# A nanobody against an HTH domain-containing protein from Duodenibacillus

A tyrosine on a strand, partnered by a phenylalanine from a nearby loop, marks this site on an HTH domain-containing protein from Duodenibacillus. Several acidic side chains surround the aromatic pair. All structures and effects described here came from computational predictions assessed at the interface, and none was measured.

Target sequence, possibly a single domain of the protein: MPRTGKAELVRLSFRILAAVDAEFLTRHELADRFGVSPQIVGRQIRFLRDSMGVRMKTVTGYGYEVAEWGILDREKFLMWVADTDTETVKAAKN

Starting nanobody, 113 residues: EVQLVESGGGVVQPGGSLRLSCVASRIPIHKLIMAWYRQTPGNQRDWLATIINRTRINYADSVKGRFTVSRDNAKNTVYLQMNSLRPEDTALYYCRDEKYKYWGQGTLVTVSS

The two are predicted to dock like this:
């Protein structure tokens, strides 16, 4: 039986990245939104930094923002997320 | 550099409503922390409200329940909906970006019979 897979955690990290790009969110707000612990959110933020060079910074009192996109092209990434989420939503409704 | 322009001020009777707008330039508004302040002559600017994200919006007790902040990312605009206006709400109203500390020039609201 596969564990909660690395692919699911990678998808979570991408959802976190897209959410942080769209608005100021704290670690706890991200945890609540995605139904995971704040510790899991922290691990995904570290994964984005260590594996892709994506750096987030804390704006004290307000939340995260993306400081560096690393190896990712922001616009291509956001288009991919929008297409994937749209197809998932459309599939779920049909 | 952020530029902020308020509009929508005017004269309104007590109990009336007004909607103020603040248009930001050069930076997407969702990457700013937008706030509203007001000032009467001879006094400091009073904080009224701050919008941090879609669910975190904070209000001063003096306006809670009467004023509502919202934003429209497509128009790069934050709004202040003011209801149940009172003569003591007469002031110059400012938007401010709390992240970079830039102010708009203000829009005058007068609540008078």
């Amino acid at each position: 039986m596969p564990r909660t897979g690395k692919a699911e955690l990678v998808r979570l990290s991408f959802r976190i990245l897209a959410a942080v790009d769209a608005e100021f969110l704290t670690r706890h707000e991200l945890a609540d939104r995605f139904g995971v612990s704040p510790q899991i959110v922290g691990r995904q933020i570290r994964f984005l930094r260590d594996s892709m060079g994506v750096r987030m910074k804390t704006v004290t009192g307000y939340g995260y923002e993306v400081a560096e996109w690393g190896i990712l092209d922001r616009e291509k990434f956001l288009m991919w997320v929008a297409d994937t989420d749209t197809e998932t939503v459309k599939a779920a409704k049909n | 550099e952020v530029q902020l322009v308020e509009s929508g001020g005017g004269v309104v009777q007590p109990g009336g409503s007004l909607r103020l707008s603040c248009v930001a330039s050069r930076i997407p508004i969702h990457k700013l922390i937008m706030a509203w302040y007001r000032q009467t002559p001879g006094n400091q600017r009073d904080w009224l409200a701050t919008i941090i994200n879609r669910t975190r919006i904070n209000y001063a007790d003096s306006v809670k329940g009467r004023f509502t902040v919202s934003r429209d990312n497509a128009k790069n605009t934050v709004y202040l909906q003011m209801n149940s206006l009172r003569p003591e709400d007469t002031a110059l109203y400012y938007c401010r970006d709390e992240k970079y500390k830039y102010w708009g020039q203000g829009t005058l609201v007068t609540v008078s019979s």

Numbering is sequential along each chain, with no antibody scheme applied. In the starting model, the binder's CDR1 placed His30 and Lys31 by target Asp21, and Ile33 on target Phe24 and Tyr62. In CDR2, Ile52 and Arg56 lay against that tyrosine, while Asn53, Arg54 and Arg56 engaged target Glu23 or Glu29. Lys99 of CDR3 paired with target Glu65. Each design was made from, and compared with, the best so far, called the reference.

## K99R

This CDR3 substitution was expected to enhance affinity, and the design became the reference. Arginine kept the lysine's salt bridge to target Glu65 and added packing on Phe24 and Val59. Its longer reach and flat guanidinium group probably let it do both jobs, outweighing its proximity to the target's positive Lys57. Meanwhile, binder Lys31 lost its salt bridge to target Asp21 but escaped the like charge of Arg74.

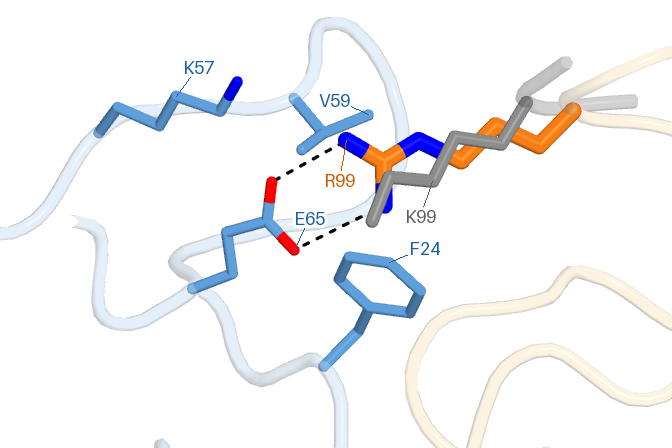
K99R with the old side chain in gray, the new in orange, and target Phe24, Lys57, Val59 and Glu65 in blue. Each close-up shows one of several predicted models, with close polar atoms joined by dashes; the text goes by what most predictions agree on, which may be fewer bonds.

## K31R/I33V

Together, these CDR1 substitutions were expected to enhance affinity, and both were carried forward. Binder Lys31 had only grazed target Phe24 and Glu65, whereas arginine lay against Glu65 and formed a salt bridge. Valine preserved the isoleucine's packing on target Phe24 and Tyr62. The new ion pair is a plausible explanation, though neither substitution was tried alone.

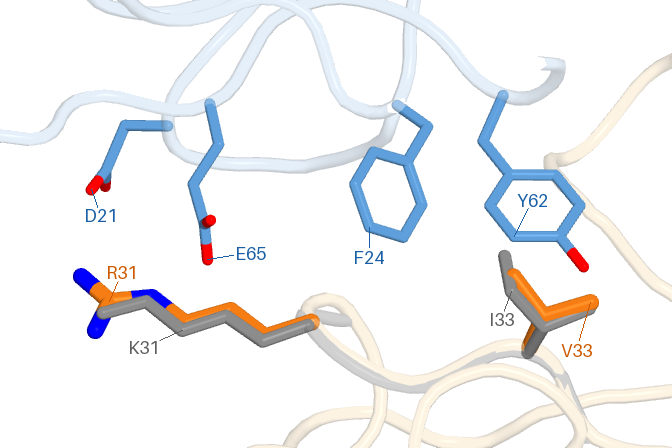
K31R/I33V with target Asp21, Phe24, Tyr62 and Glu65.

## R99P

A large reduction in affinity was expected from proline in CDR3, so the reference stood. Proline touched target Val59 and Tyr62 but gave up Phe24 and the salt bridge to Glu65. Binder Arg31 lost its bridge too, suggesting that a short, uncharged ring could not sustain this part of the interface.

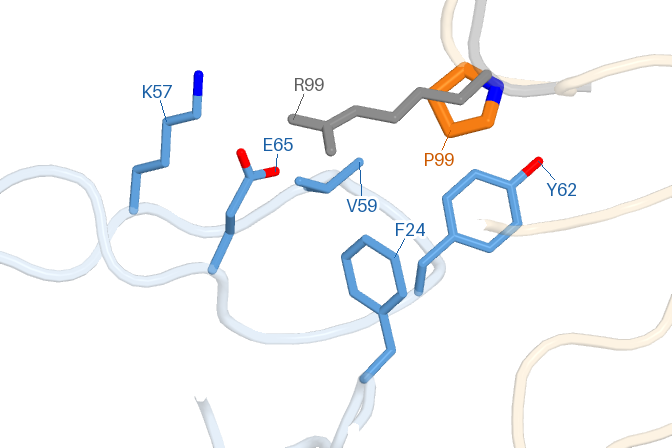
R99P with target Phe24, Lys57, Val59, Tyr62 and Glu65.

## N53K/R56V

This CDR2 pair was expected to reduce affinity greatly and was discarded. No reliable pose emerged, so only the old contacts offer clues. Binder Asn53 had hydrogen-bonded to the target's Phe24 backbone and Glu29 side chain. Binder Arg56 had paired with Glu29, rested on Tyr62 and hydrogen-bonded to the backbone of Gly61 and Tyr62. Either loss could have mattered.

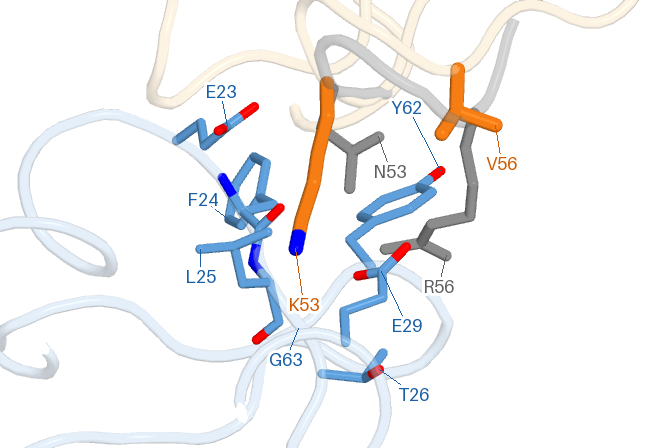
N53K/R56V laid onto the earlier design's pose, near target Glu23, Phe24, Glu29 and Tyr62.

## V33T

Threonine at this CDR1 position was expected to reduce affinity sharply and was not kept. It still packed on target Tyr62 but lost Phe24, and a new contact between binder Arg99 and Tyr62 did not compensate. Threonine is nearly valine's shape, so the likely problem was a hydroxyl replacing a methyl against aromatic rings.

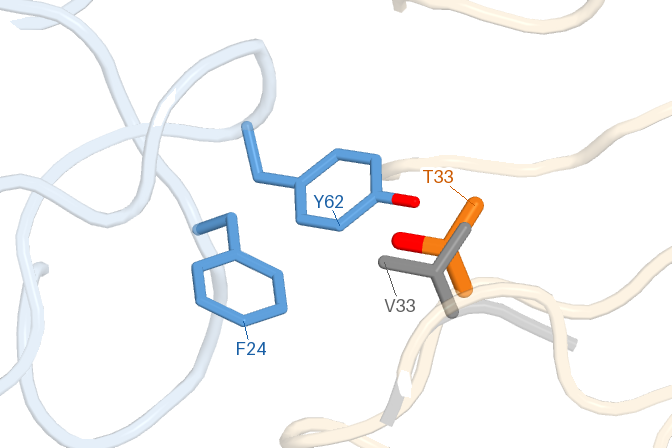
V33T with target Phe24 and Tyr62.

## V33N

With asparagine there, expected affinity again fell far below that of the reference, which stayed in place. This side chain kept target Phe24 and lost Tyr62. Binder Ile52 gained contact with Phe24, but Arg31 lost its salt bridge to target Glu65. Like threonine, the amide seemed too polar for this spot.

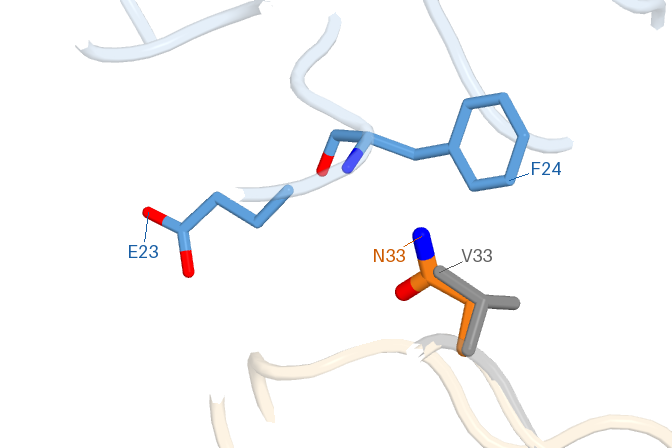
V33N with target Glu23 and Phe24, the old binder laid onto the new pose.

## I52Y/R54Y

These CDR2 tyrosines were expected to reduce affinity substantially and were dropped. Binder Ile52 had packed on target Tyr62, and Arg54 had formed a salt bridge with Glu23. The bulky rings may not have fitted, but the variant could not be placed with confidence, leaving the cause uncertain.

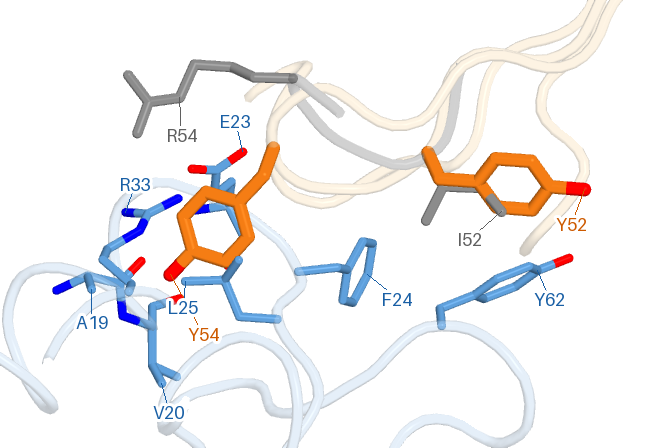
I52Y/R54Y laid onto the earlier design's pose, near target Glu23, Phe24, Arg33 and Tyr62.

## L32N/R99W

Expected affinity dropped steeply with this pair, leaving the reference unchanged. In CDR1, Leu32 had only brushed target Phe24, and asparagine made no lasting contact. In CDR3, tryptophan packed on target Val59 and Tyr62 but lost Phe24 and Glu65. Binder Arg31 also lost its salt bridge, and His30 its hydrogen bond to the target's Asp21 backbone. The resemblance to R99P points toward the missing arginine, although L32N may have contributed.

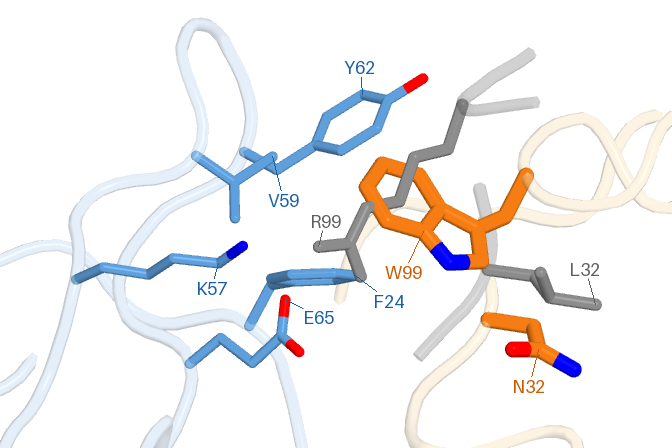
L32N/R99W with target Phe24, Lys57, Val59, Tyr62 and Glu65.

## H30R/R54S

This combination was expected to enhance affinity and became the new reference. In CDR1, Arg30 kept the histidine's hydrogen bond to the target's Asp21 backbone, traded packing on Ala22 for Asp21, and added a salt bridge there, despite approaching target Arg74.

In CDR2, Ser54 exchanged the salt bridge with target Glu23 for a hydrogen bond, kept the backbone bond to that residue, and removed a positive charge near target Arg33. The binder's framework Asn73 also gained a hydrogen bond to the target's Ala22 backbone. Better charge matching at either position could explain the gain.

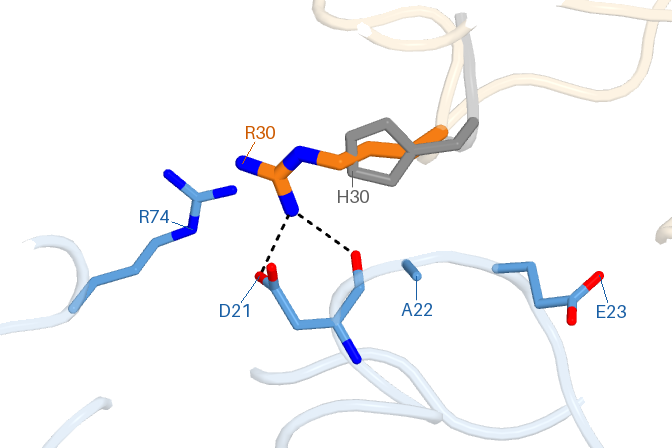
H30R with target Asp21, Ala22, Glu23 and Arg74.

## R99Q

Glutamine in CDR3 was expected to reduce affinity, though less than proline had, and arginine was retained. It packed on target Phe24 and Tyr62 but lost Val59 and the Glu65 salt bridge. Relief from the like charge of target Lys57 apparently did not repay those losses.

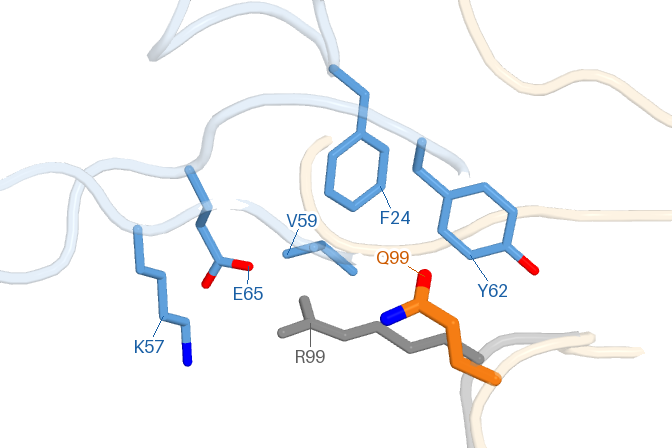
R99Q with target Phe24, Lys57, Val59, Tyr62 and Glu65.

## R30E/R31H

Changing both CDR1 arginines was expected to reduce affinity, and neither substitution was adopted. Binder Glu30 merely rested on target Ala22, losing the interactions with Asp21, while His31 touched target Glu65 without a salt bridge. An acid and a mostly neutral ring were probably poor partners for these carboxylates.

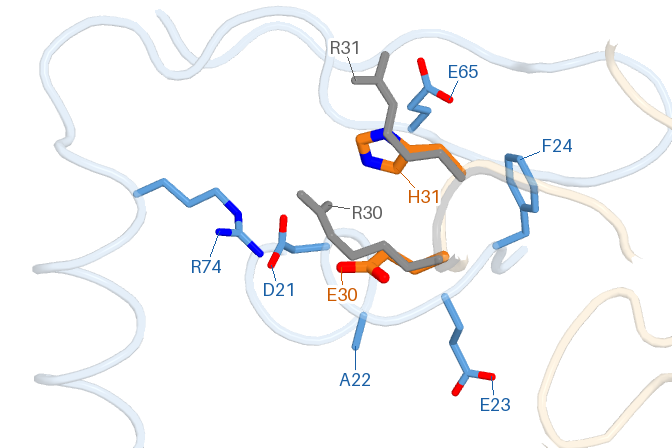
R30E/R31H with target Asp21, Ala22, Glu65 and Arg74.

## V33L/R56N

The reference also held against this pair, which was expected to reduce affinity. Binder Leu33 maintained packing on target Phe24 and Tyr62. Binder Asn56, however, scarcely reached target Glu29 and lost the arginine's salt bridge, packing and backbone hydrogen bonds. Binder Arg99 also left target Val59. The contacts implicate position 56, without clearing the leucine.

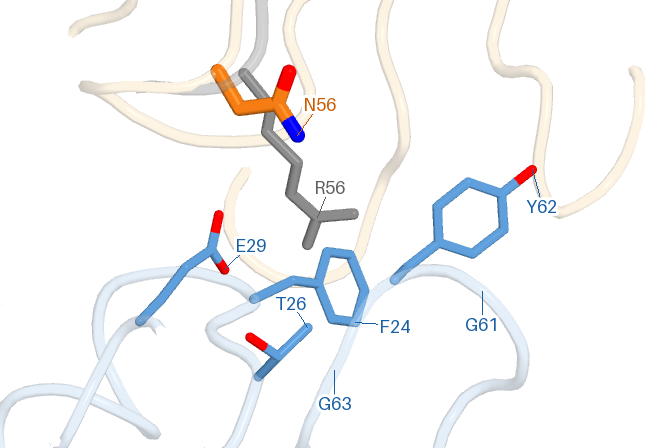
R56N with target Glu29, Gly61 and Tyr62.

## L32A/T55P

These substitutions were expected to reduce affinity and were set aside. In CDR1, Ala32 was as marginal to target Phe24 as leucine had been. In CDR2, Pro55 packed on target Leu25 and Glu29, where threonine had only skimmed Glu29. Binder Asn53 gained packing on target Phe24, Ser54 a hydrogen bond to target Arg33, and framework Arg71 a salt bridge to target Glu23. These added contacts do not explain the decline.

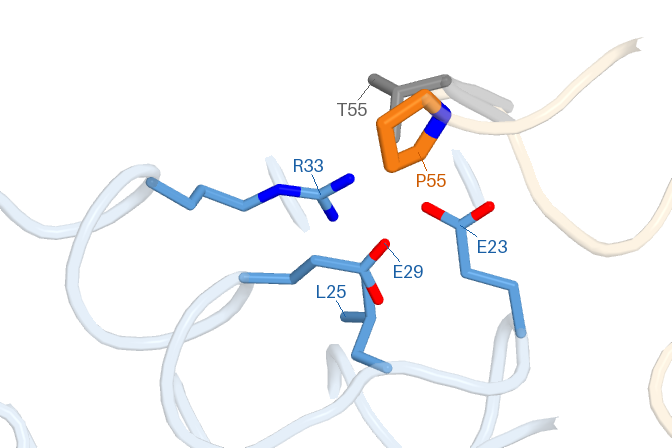
T55P with target Glu23, Leu25, Glu29 and Arg33.

## N53H

On its own, this CDR2 substitution was expected to reduce affinity greatly, so asparagine stayed. Histidine kept the hydrogen bond to target Glu29 and packed on Glu23, Leu25 and Glu29, but lost the bond to the Phe24 backbone. Binder Arg56 also stopped packing on Glu29. A compact amide probably fits here in a way that a larger side chain cannot.

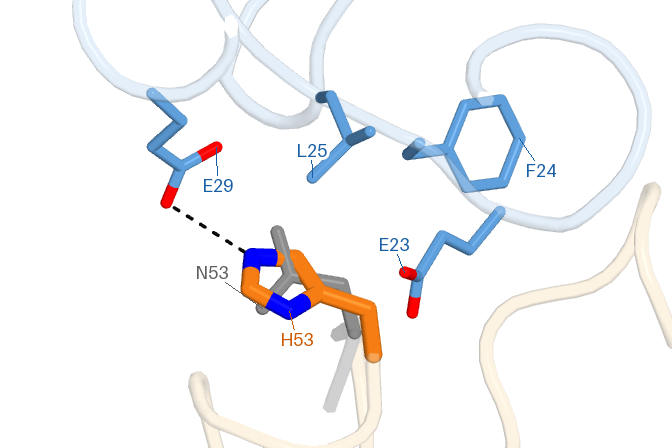
N53H with target Glu23, Phe24, Leu25 and Glu29.

## S54H/R56Q

A large loss of affinity was expected for this CDR2 pair, and it went no further. Binder His54 preserved the serine's hydrogen bonds to target Glu23 and added packing. Binder Gln56, like asparagine before it, hardly met target Glu29 and lost Gly61 and Tyr62, making the arginine's removal the likelier cause.

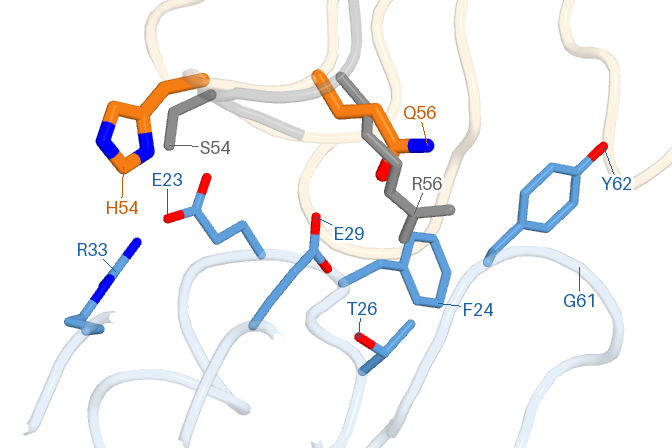
S54H/R56Q with target Glu23, Glu29, Gly61 and Tyr62.

## R30D/E98K

These charge reversals were expected to reduce affinity severely and were not carried forward. The model gave no dependable pose. In CDR1, aspartate replaced the salt-bridge partner of target Asp21 and might repel it. In CDR3, Glu98 had made only glancing contact with target Tyr62, but an indirect effect of lysine cannot be excluded.

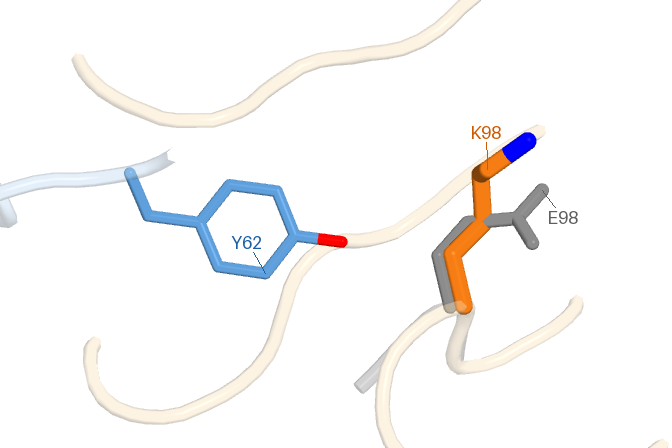
E98K laid onto the earlier design's pose, near target Tyr62.

## What the target wants

The best design combined H30R/K31R/I33V/R54S/K99R. It had a confidently modelled interface and was expected to enhance affinity greatly over the starting nanobody.

Final sequence: EVQLVESGGGVVQPGGSLRLSCVASRIPIRRLVMAWYRQTPGNQRDWLATIINSTRINYADSVKGRFTVSRDNAKNTVYLQMNSLRPEDTALYYCRDERYKYWGQGTLVTVSS

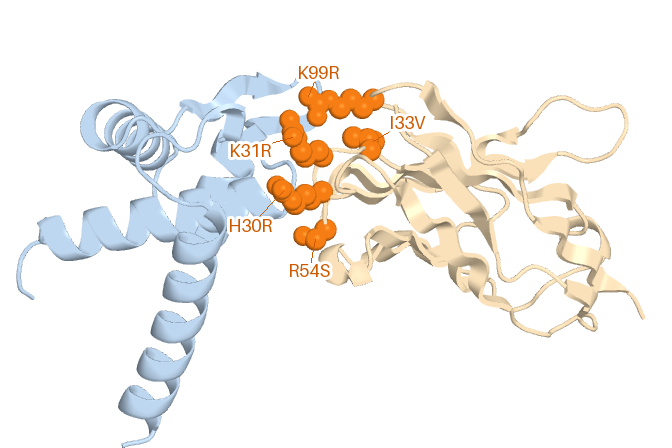
The whole final complex, with the target in pale blue, the binder in pale orange and side chains that differ from the start as orange spheres.

The predictions favored an aliphatic contact with the target's aromatic pair, ringed by partners for its acids. Binder Val33 covered target Phe24 and Tyr62, supported by Ile52 on the tyrosine. Binder Arg30 paired with target Asp21, Arg56 with Glu29, and Arg31 and Arg99 with Glu65. The arginines at 56 and 99 also packed against the target, combining charge with reach.

Small polar side chains suited binder positions 53 and 54, with asparagine bonding to target Phe24 and Glu29, and serine to Glu23. The binder's framework Arg71 and Asn73 added hydrogen bonds to the target's Ala22 backbone.

The predictions argued against polar residues at binder position 33, larger ones at 53 and uncharged ones at 99. Acids at 30, shorter side chains at 56 and tyrosines at 52 and 54 also fared poorly, though only in paired substitutions. Extra packing did not make up for a lost salt bridge at 99 or a lost backbone hydrogen bond at 53.